The target was a bacterial protein of the nuclear transport factor 2 family.

Target sequence: MAESNVARVRSMYDAFARGDVASVLESLDPQIEWLEAENFIYAGGNPYIGRQAVLNGIFMRIGTEWDKFSATPEEIVDGGDTVIALGRYRGTYKATGARVDASFVHVMKFKDGKIARFEQHTDTAQFRDAIRSAAAPATAN

Starting binder sequence: QPASFGFNPALLTALSKLLSELEKRGDDDSFSEYFSEFSEQVKEGATSPEEVEEILEELIEELKSQ

A model of the two together, with the target as the first chain:
């Protein structure tokens, strides 16, 4: 039997959990449209088009900036060509030592067995707080 | 024992180079084949990031020779 899109999504999260970025990239359509949540720390590059943009704009930043970053699904909703995963992000931002523990929703639309569109939604305030450095006092004039 | 190199930036940079070479061909039919070969060689022989980079460079050279 052909693999279901839910099974493909579970395999993608398993690959992500073990750091197998090559397998994660293989699960994406070559022309994937990847959208980070509005005002998320990586939203400035939206939309990330193609595997290179996702690798360099998302996965490289995760690897460089975060310690023990994880995206763990807790519930997967089968919508056929649209799969929705609900879960948790966890990690520590290296530069500040701040920890995150935030819910996510990932919406993944499939074409020909590959994820052609990925949208993530999360607690963007938690992530923006995690990366902030102490601000210099504002000049009141 | 098998090593997980995770989101190591050096390895992601090497992966970016391989992906770039595959995309220059304009044909992603080879994508799964080369990534499977990469994964298999890392599992069988790599004990350090330098060895993983060597495997990637060999695959890149193989691609360029075609």
């Amino acid at each position: 039997m052909a693999e279901s899109n839910v099974a493909r999504v579970r395999s993608m999260y398993d690959a992500f959990a073990r750091g197998d970025v090559a397998s994660v990239l293989e699960s994406l359509d070559p022309q994937i449209e990847w959208l980070e949540a509005e005002n998320f720390i990586y939203a400035g590059g939206n939309p990330y088009i193609g595997r290179q943009a996702v690798l360099n704009g998302i996965f490289m930043r995760i690897g460089t900036e975060w310690d023990k970053f994880s995206a763990t699904p807790e519930e997967i909703v089968d919508g056929g060509d649209t799969v929705i995963a609900l879960g948790r992000y966890r990690g520590t931002y290296k530069a500040t030592g701040a920890r995150v523990d935030a819910s996510f929703v990932h919406v993944m639309k499939f074409k020909d067995g590959k994820i052609a569109r990925f949208e993530q939604h999360t607690d963007t305030a938690q992530f923006r707080d995690a990366i902030r450095s102490a601000a210099a006092p504002a000049t009141a004039n | 024992q098998p090593a997980s190199f995770g989101f190591n930036p050096a390895l992601l940079t090497a992966l970016s180079k391989l992906l770039s070479e595959l995309e220059k061909r304009g044909d992603d039919d080879s994508f799964s084949e080369y990534f499977s070969e990469f994964s298999e060689q890392v599992k069988e022989g790599a004990t350090s990031p330098e060895e993983v980079e060597e495997i990637l460079e060999e695959l890149i050279e193989e691609l360029k020779s075609q």

All structures here were computed, and every binding outcome was judged from those models rather than measured.

In the mutant with tyrosine in place of both Leu12 and Leu15, predicted recognition of the target was far poorer. Both leucines lay in the binder's first helix, Leu12 against target Val21, Leu55 and Met60, and Leu15 against target Val21, Ala22 and Leu25. The mutant could not be placed reliably on the target. Two bulky rings with polar tips may have been too much for this nonpolar surface.

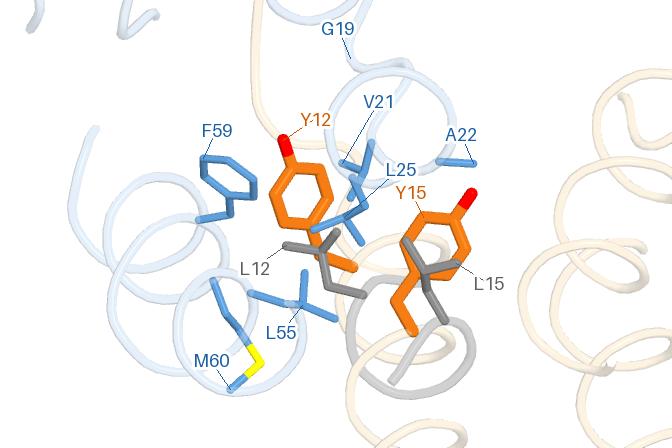
Tyrosine in place of binder Leu12 and Leu15 near target Val21, Leu25 and Met60, with old side chains gray, new ones orange and target residues blue. These views use one predicted model apiece and draw its polar contacts as dashes; the text follows the consensus of the predictions, so the two can differ.

The binder was changed by tryptophan in place of Phe7 and lysine in place of Ser32, and predicted binding was enhanced. In the N-terminal loop, Trp7 kept the phenylalanine's contacts with target Phe16, Gly19, Val21, Phe59, Ile62 and Gly63. It added a hydrogen bond to the backbone of target Phe16, which an indole NH can donate and a phenyl ring cannot. Lys32, in the second helix, gave up the serine's hydrogen bond to target Glu26, so tryptophan seemed the likelier source of the gain. Both edits were carried forward into the parent sequence, the best design so far.

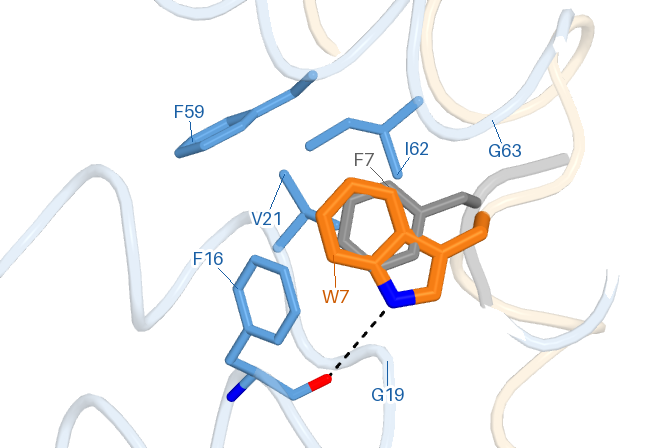
Tryptophan in place of binder Phe7, among target Phe16, Val21, Phe59 and Ile62.

Judged against this parent sequence, arginine in place of Gly6, isoleucine in place of Pro9 and phenylalanine in place of Glu23 conferred greatly diminished predicted binding. Binder Pro9 had rested on target Gly63 and Thr64, while the other two positions only grazed the target. No dependable complex emerged. The glycine and proline may have shaped the turn that presented Trp7, but the edits could not be separated.

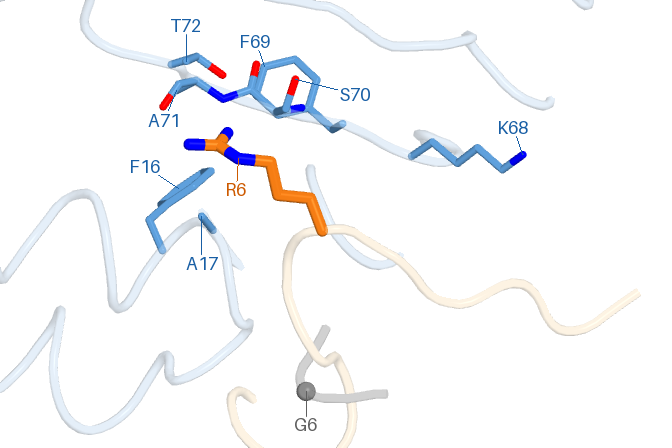
Arginine in place of binder Gly6, overlaid on the earlier design's pose near target Phe16, Ala17, Lys68 and Phe69.

With methionine in place of Lys32 and histidine in place of Phe38, modelled recognition was poorer. Met32 lay more closely against target Glu26 than the lysine had, but His38 lost the phenylalanine's contact with target Ala22. Binder Pro9 also left target Gly63 and Thr64, and binder Ser39 lost a hydrogen bond to target Asp20. A smaller, more polar ring was plausibly a worse cover for the alanine's methyl group.

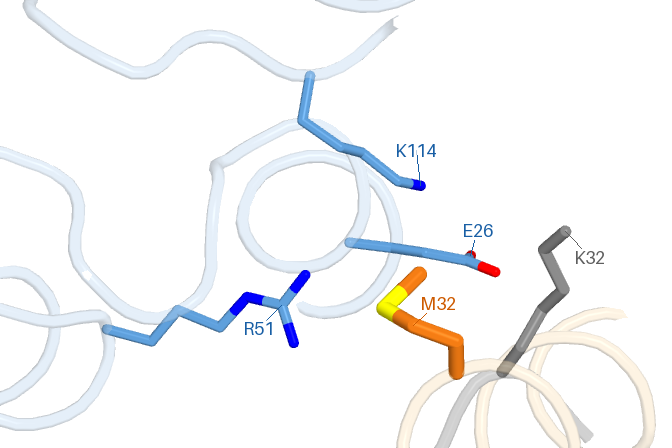
Methionine in place of binder Lys32, with target Glu26, Arg51 and Lys114.

The next mutant carried histidine in place of Ala3, methionine in place of Trp7 and tryptophan in place of Phe35, and predicted binding was impaired. His3 lost the alanine's contact with target Arg18. Met7 still reached target Val21, Ile62 and Gly63, but lost Phe16, Gly19, Phe59 and the backbone hydrogen bond, suggesting that a flexible chain could not stand in for the broad indole. Trp35, despite its size, kept only target Ala22, letting go of Leu25 and Glu26.

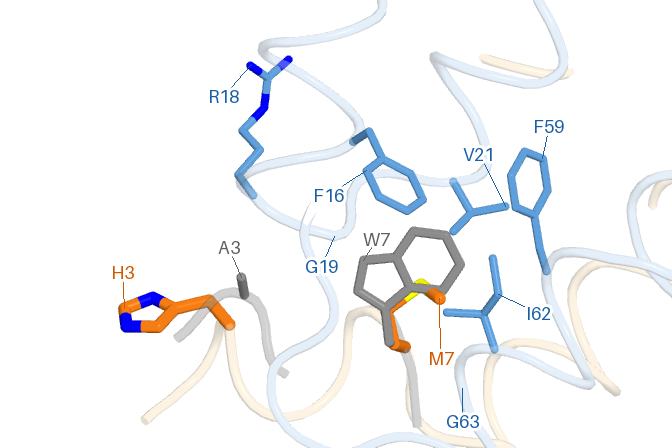
Methionine in place of binder Trp7 and histidine in place of Ala3, near target Phe16, Arg18, Val21 and Ile62.

Relative to the parent sequence, lysine in place of Thr13, glutamate in place of Asp28, leucine in place of Phe31 and arginine in place of Gln66 improved predicted binding. Glu28 formed a salt bridge with target Arg51 that the shorter aspartate had not made in the parent sequence. Lys13 lay against target Met60, which the threonine had only brushed. Leu31 preserved the contacts with target Glu26 and Arg51, and position 66 stayed clear of the target. Longer reach at positions 13 and 28 may have helped, though neither was tested alone. All four edits were kept.

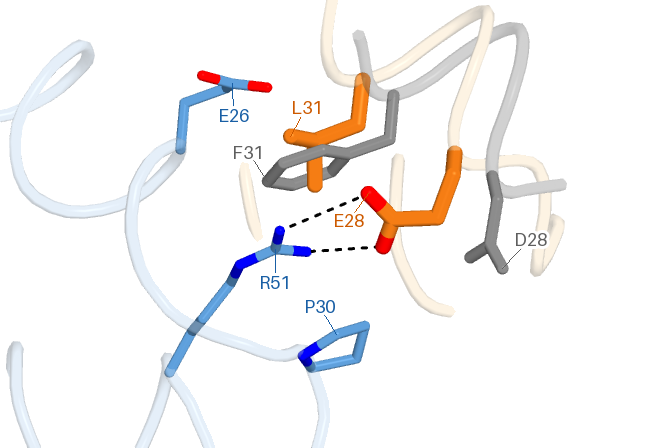
Leucine in place of binder Phe31 and glutamate in place of Asp28, beside target Glu26, Pro30 and Arg51.

In the mutant with histidine in place of Trp7 and tyrosine in place of Ser16, computed recognition was much poorer. Binder Ser16 had sat against target Leu55 and hydrogen bonded to Gln52 and Asn56, a close approach that probably left little room for a ring. Histidine also offered less nonpolar surface than tryptophan. The prediction settled on no convincing arrangement, so either edit could have been responsible.

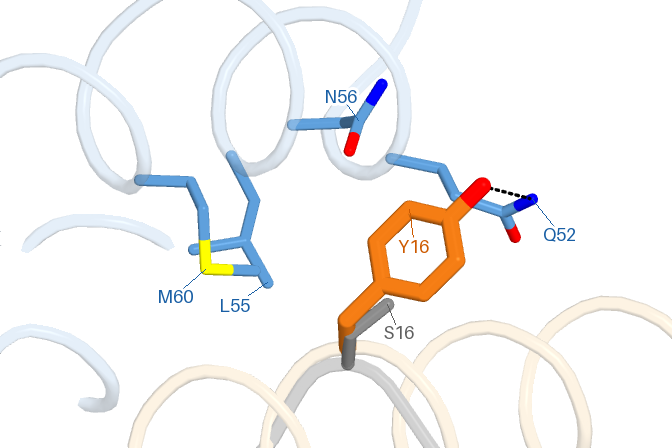
Tyrosine in place of binder Ser16, near target Gln52, Leu55, Asn56 and Met60.

The binder then received phenylalanine in place of Pro2, leucine in place of Ser30 and arginine in place of Ser39, and the predicted result was stronger binding. Ser39 had hydrogen bonded to target Asp20. Arg39 lay along that residue, hydrogen bonded to target Ser23 and formed a salt bridge with target Glu26, a natural fit for a long cation on an acidic patch. Phe2 brought a previously unengaged position onto target Gly19 and Asp20, and neighbouring binder Ala3 gained a backbone-to-backbone hydrogen bond with target Arg18. Binder Ser20 gained a hydrogen bond to target Gln52, while Leu30 made no lasting contact. The three edits joined the parent sequence together.

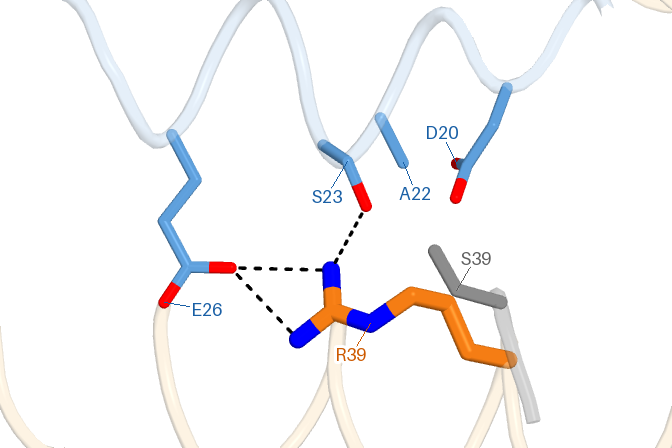
Arginine in place of binder Ser39, with target Asp20, Ala22, Ser23 and Glu26.

Compared with the parent sequence, glycine in place of Ser4 and glutamate in place of Lys64 diminished predicted binding. Neither position held the target before or after, yet binder Phe2 came off target Gly19 and Asp20, and binder Ala3 lost its hydrogen bond to target Arg18. Glycine may have loosened the N-terminal loop, although an effect of the charge reversal in the third helix could not be excluded.

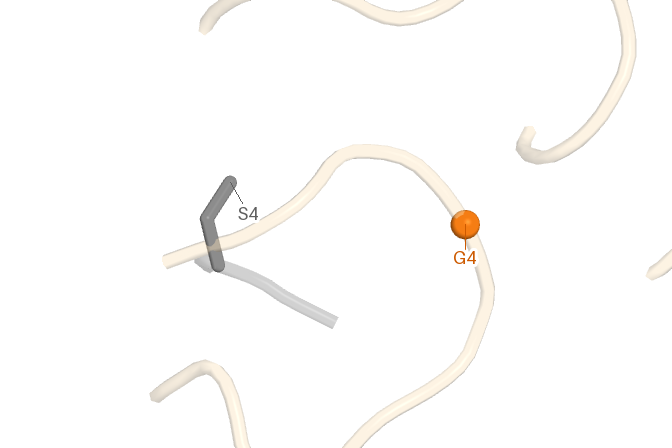
Glycine in place of binder Ser4, with the old binder overlaid on the new pose and no target residue near enough to draw.

With serine in place of Gln1, glutamate in place of Ser20 and alanine in place of Pro49, predicted recognition remained about the same. Binder positions 1 and 49 made no steady contact in either form. Glu20 lost the hydrogen bond to target Gln52 and only skimmed that residue, which suggested that this bond was dispensable. The edits were not adopted.

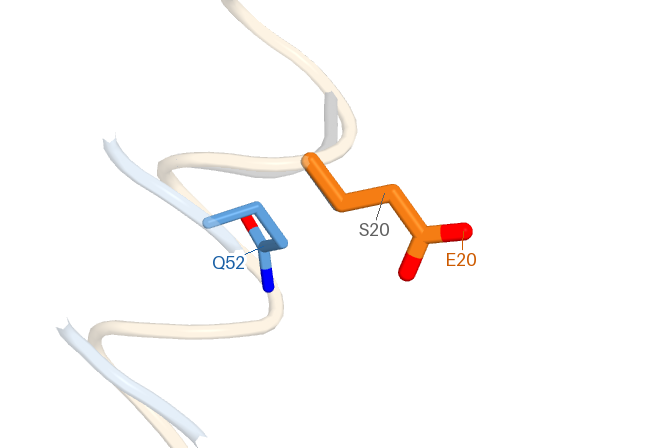
Glutamate in place of binder Ser20, next to target Gln52.

Another mutant combined alanine in place of Leu12, glutamine in place of Glu23, methionine in place of Phe38 and isoleucine in place of Arg39, and predicted binding was severely impaired. Ala12 kept target Met60 but no longer reached Val21. Neutral Gln23 lost the glutamate's salt bridge to target Arg51, Met38 left target Ala22, and Ile39 made none of the arginine's contacts. The binder shifted, with its Ala3 trading target Arg18 for Lys68 and Phe69. Losing nonpolar packing and charge pairing together probably unseated it.

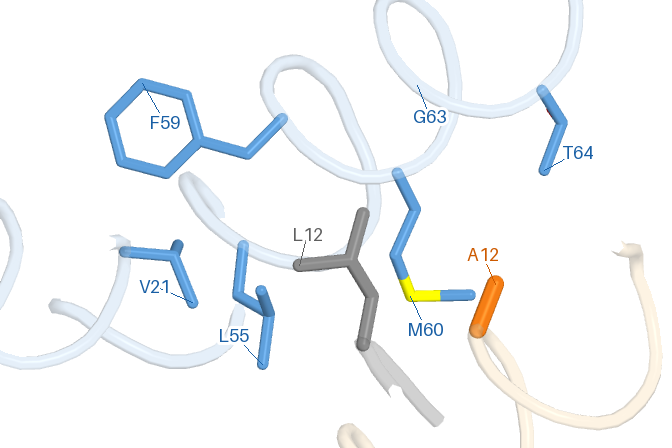
Alanine in place of binder Leu12, near target Val21, Leu55, Phe59 and Met60.

Judged against the parent sequence, arginine in place of Phe2, serine in place of Leu12 and phenylalanine in place of Leu31 greatly weakened predicted binding. Arg2 abandoned target Gly19 and Asp20, and Ser12, like alanine, held target Met60 but not Val21. Binder Ala3 and Trp7 both lost their hydrogen bonds to the target backbone. Phe31 added contacts with target Leu25 and Glu26, but these apparently could not offset the losses around the loop.

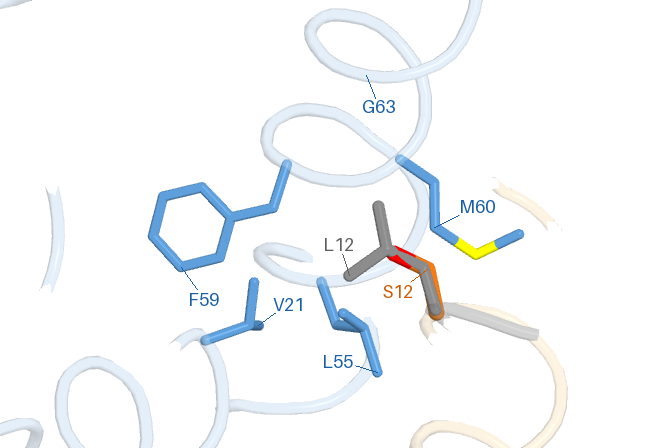
Serine in place of binder Leu12, near target Val21, Leu55 and Met60.

In the mutant with valine in place of Ala3, phenylalanine in place of Leu12 and asparagine in place of Glu23, modelled recognition was far poorer. Phe12 touched more of the target than leucine had, adding Leu55, Phe59 and Gly63. However, binder Trp7 lost its hydrogen bond and binder Pro9 left target Gly63, so the ring may have displaced its neighbours. Val3 lost the backbone bond to target Arg18, and Asn23 exchanged the salt bridge with target Arg51 for a hydrogen bond to Gln52.

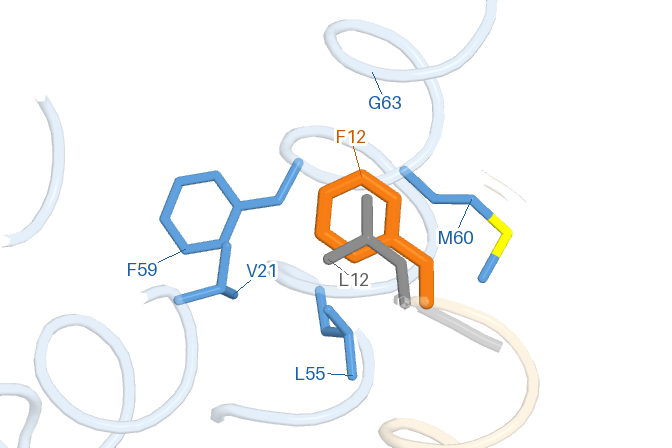
Phenylalanine in place of binder Leu12, among target Val21, Leu55, Phe59, Met60 and Gly63.

The binder was changed by serine in place of Pro9, aspartate in place of Leu31, histidine in place of Phe35 and lysine in place of Arg39, and a large predicted impairment followed. The first three edits put polar groups where nonpolar ones had met the target at Gly63 and Thr64, at Arg51, and at Ala22, respectively. Lysine kept the charge of Arg39 but not its branched hydrogen-bonding group. No trustworthy complex was obtained to show which change mattered.

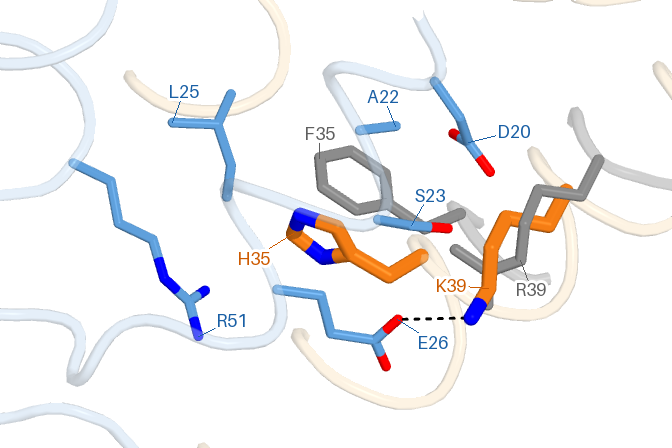
Lysine in place of binder Arg39 and histidine in place of Phe35, near target Asp20, Ala22, Ser23 and Glu26.

Relative to the parent sequence, valine in place of Trp7, serine in place of Pro9, asparagine in place of Ser20 and proline in place of Glu28 sharply diminished predicted binding. Val7 retained only target Gly19, while Ser9 and Asn20 scarcely met target Thr64 and Gln52, respectively. Pro28 lost both target Pro30 and the salt bridge to Arg51. The binder's N-terminal loop rearranged toward target Ala17 and Lys68, as might be expected if the indole had anchored it.

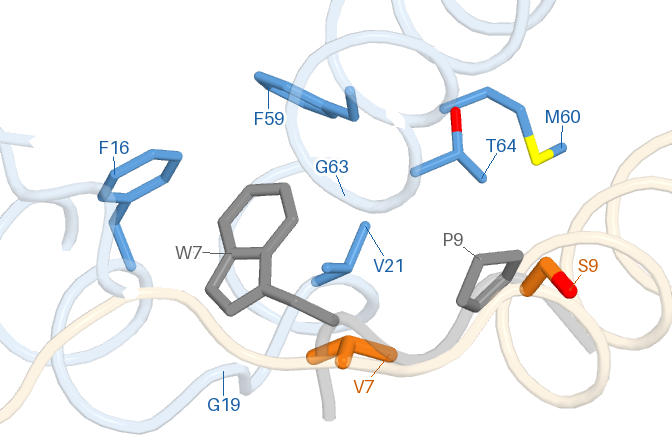
Valine in place of binder Trp7 and serine in place of Pro9, near target Phe16, Gly19, Gly63 and Thr64.

With histidine in place of Trp7, arginine in place of Leu12 and glutamine in place of Glu23, predicted recognition was much poorer. The edits shrank the ring that had covered target Phe16 and Phe59, brought a charge to the nonpolar site at target Val21 and Met60, and removed an acidic partner of target Arg51. Any of these could have hurt, and the model gave no reliable placement.

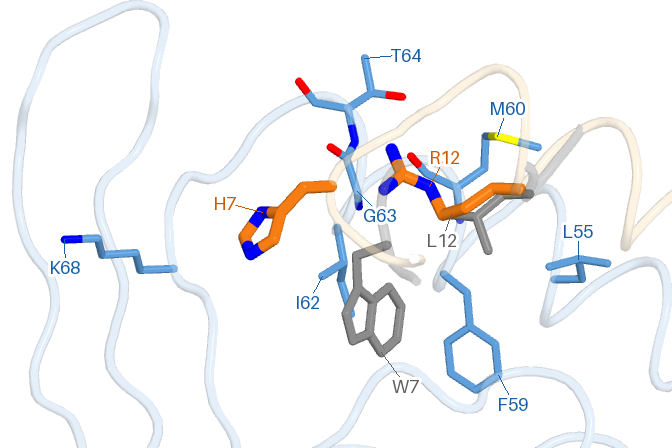
Histidine in place of binder Trp7 and arginine in place of Leu12, overlaid on the earlier design's pose near target Phe59, Met60 and Ile62.

The best design overall was the parent sequence carrying the edits Phe2, Trp7, Lys13, Glu28, Leu30, Leu31, Lys32, Arg39 and Arg66. It was predicted to bind far better than the starting binder, with a confidently modelled interface.

Final binder sequence: QFASFGWNPALLKALSKLLSELEKRGDEDLLKEYFSEFREQVKEGATSPEEVEEILEELIEELKSR

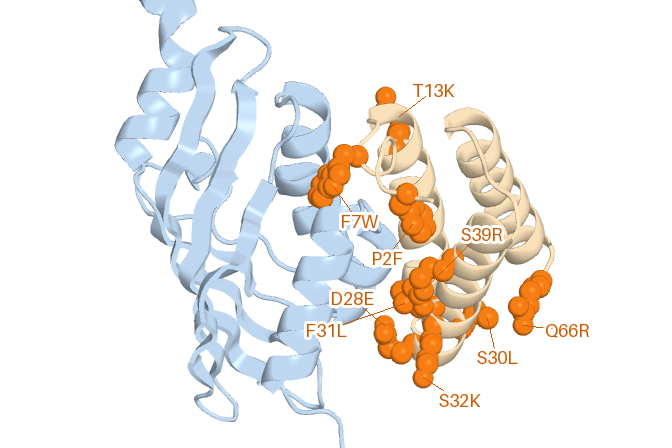
The whole final complex, with the target pale blue, the binder pale orange and the side chains that differ from the start shown as orange spheres.

For this target, the predictions favored a nonpolar centre bordered by matched charges, though edits always came in groups and individual roles remained inferences. At binder position 7 they favored tryptophan, covering target Phe16, Val21, Phe59 and Ile62 while hydrogen bonding to the backbone. Binder Phe2, Ala3 and Pro9 held the surrounding segment against the target, Leu12 and Leu15 flanked target Val21, and Phe35 and Phe38 covered target Ala22. A small polar residue at binder position 16 suited target Gln52 and Asn56. At the edges, the models favored binder Glu23, Glu28 and Leu31 around target Arg51, and binder Arg39 across target Asp20, Ser23 and Glu26. They argued against a smaller side chain at binder position 7, a smaller, aromatic or charged one at 12, added flexibility in the N-terminal loop, and loss of the salt bridges.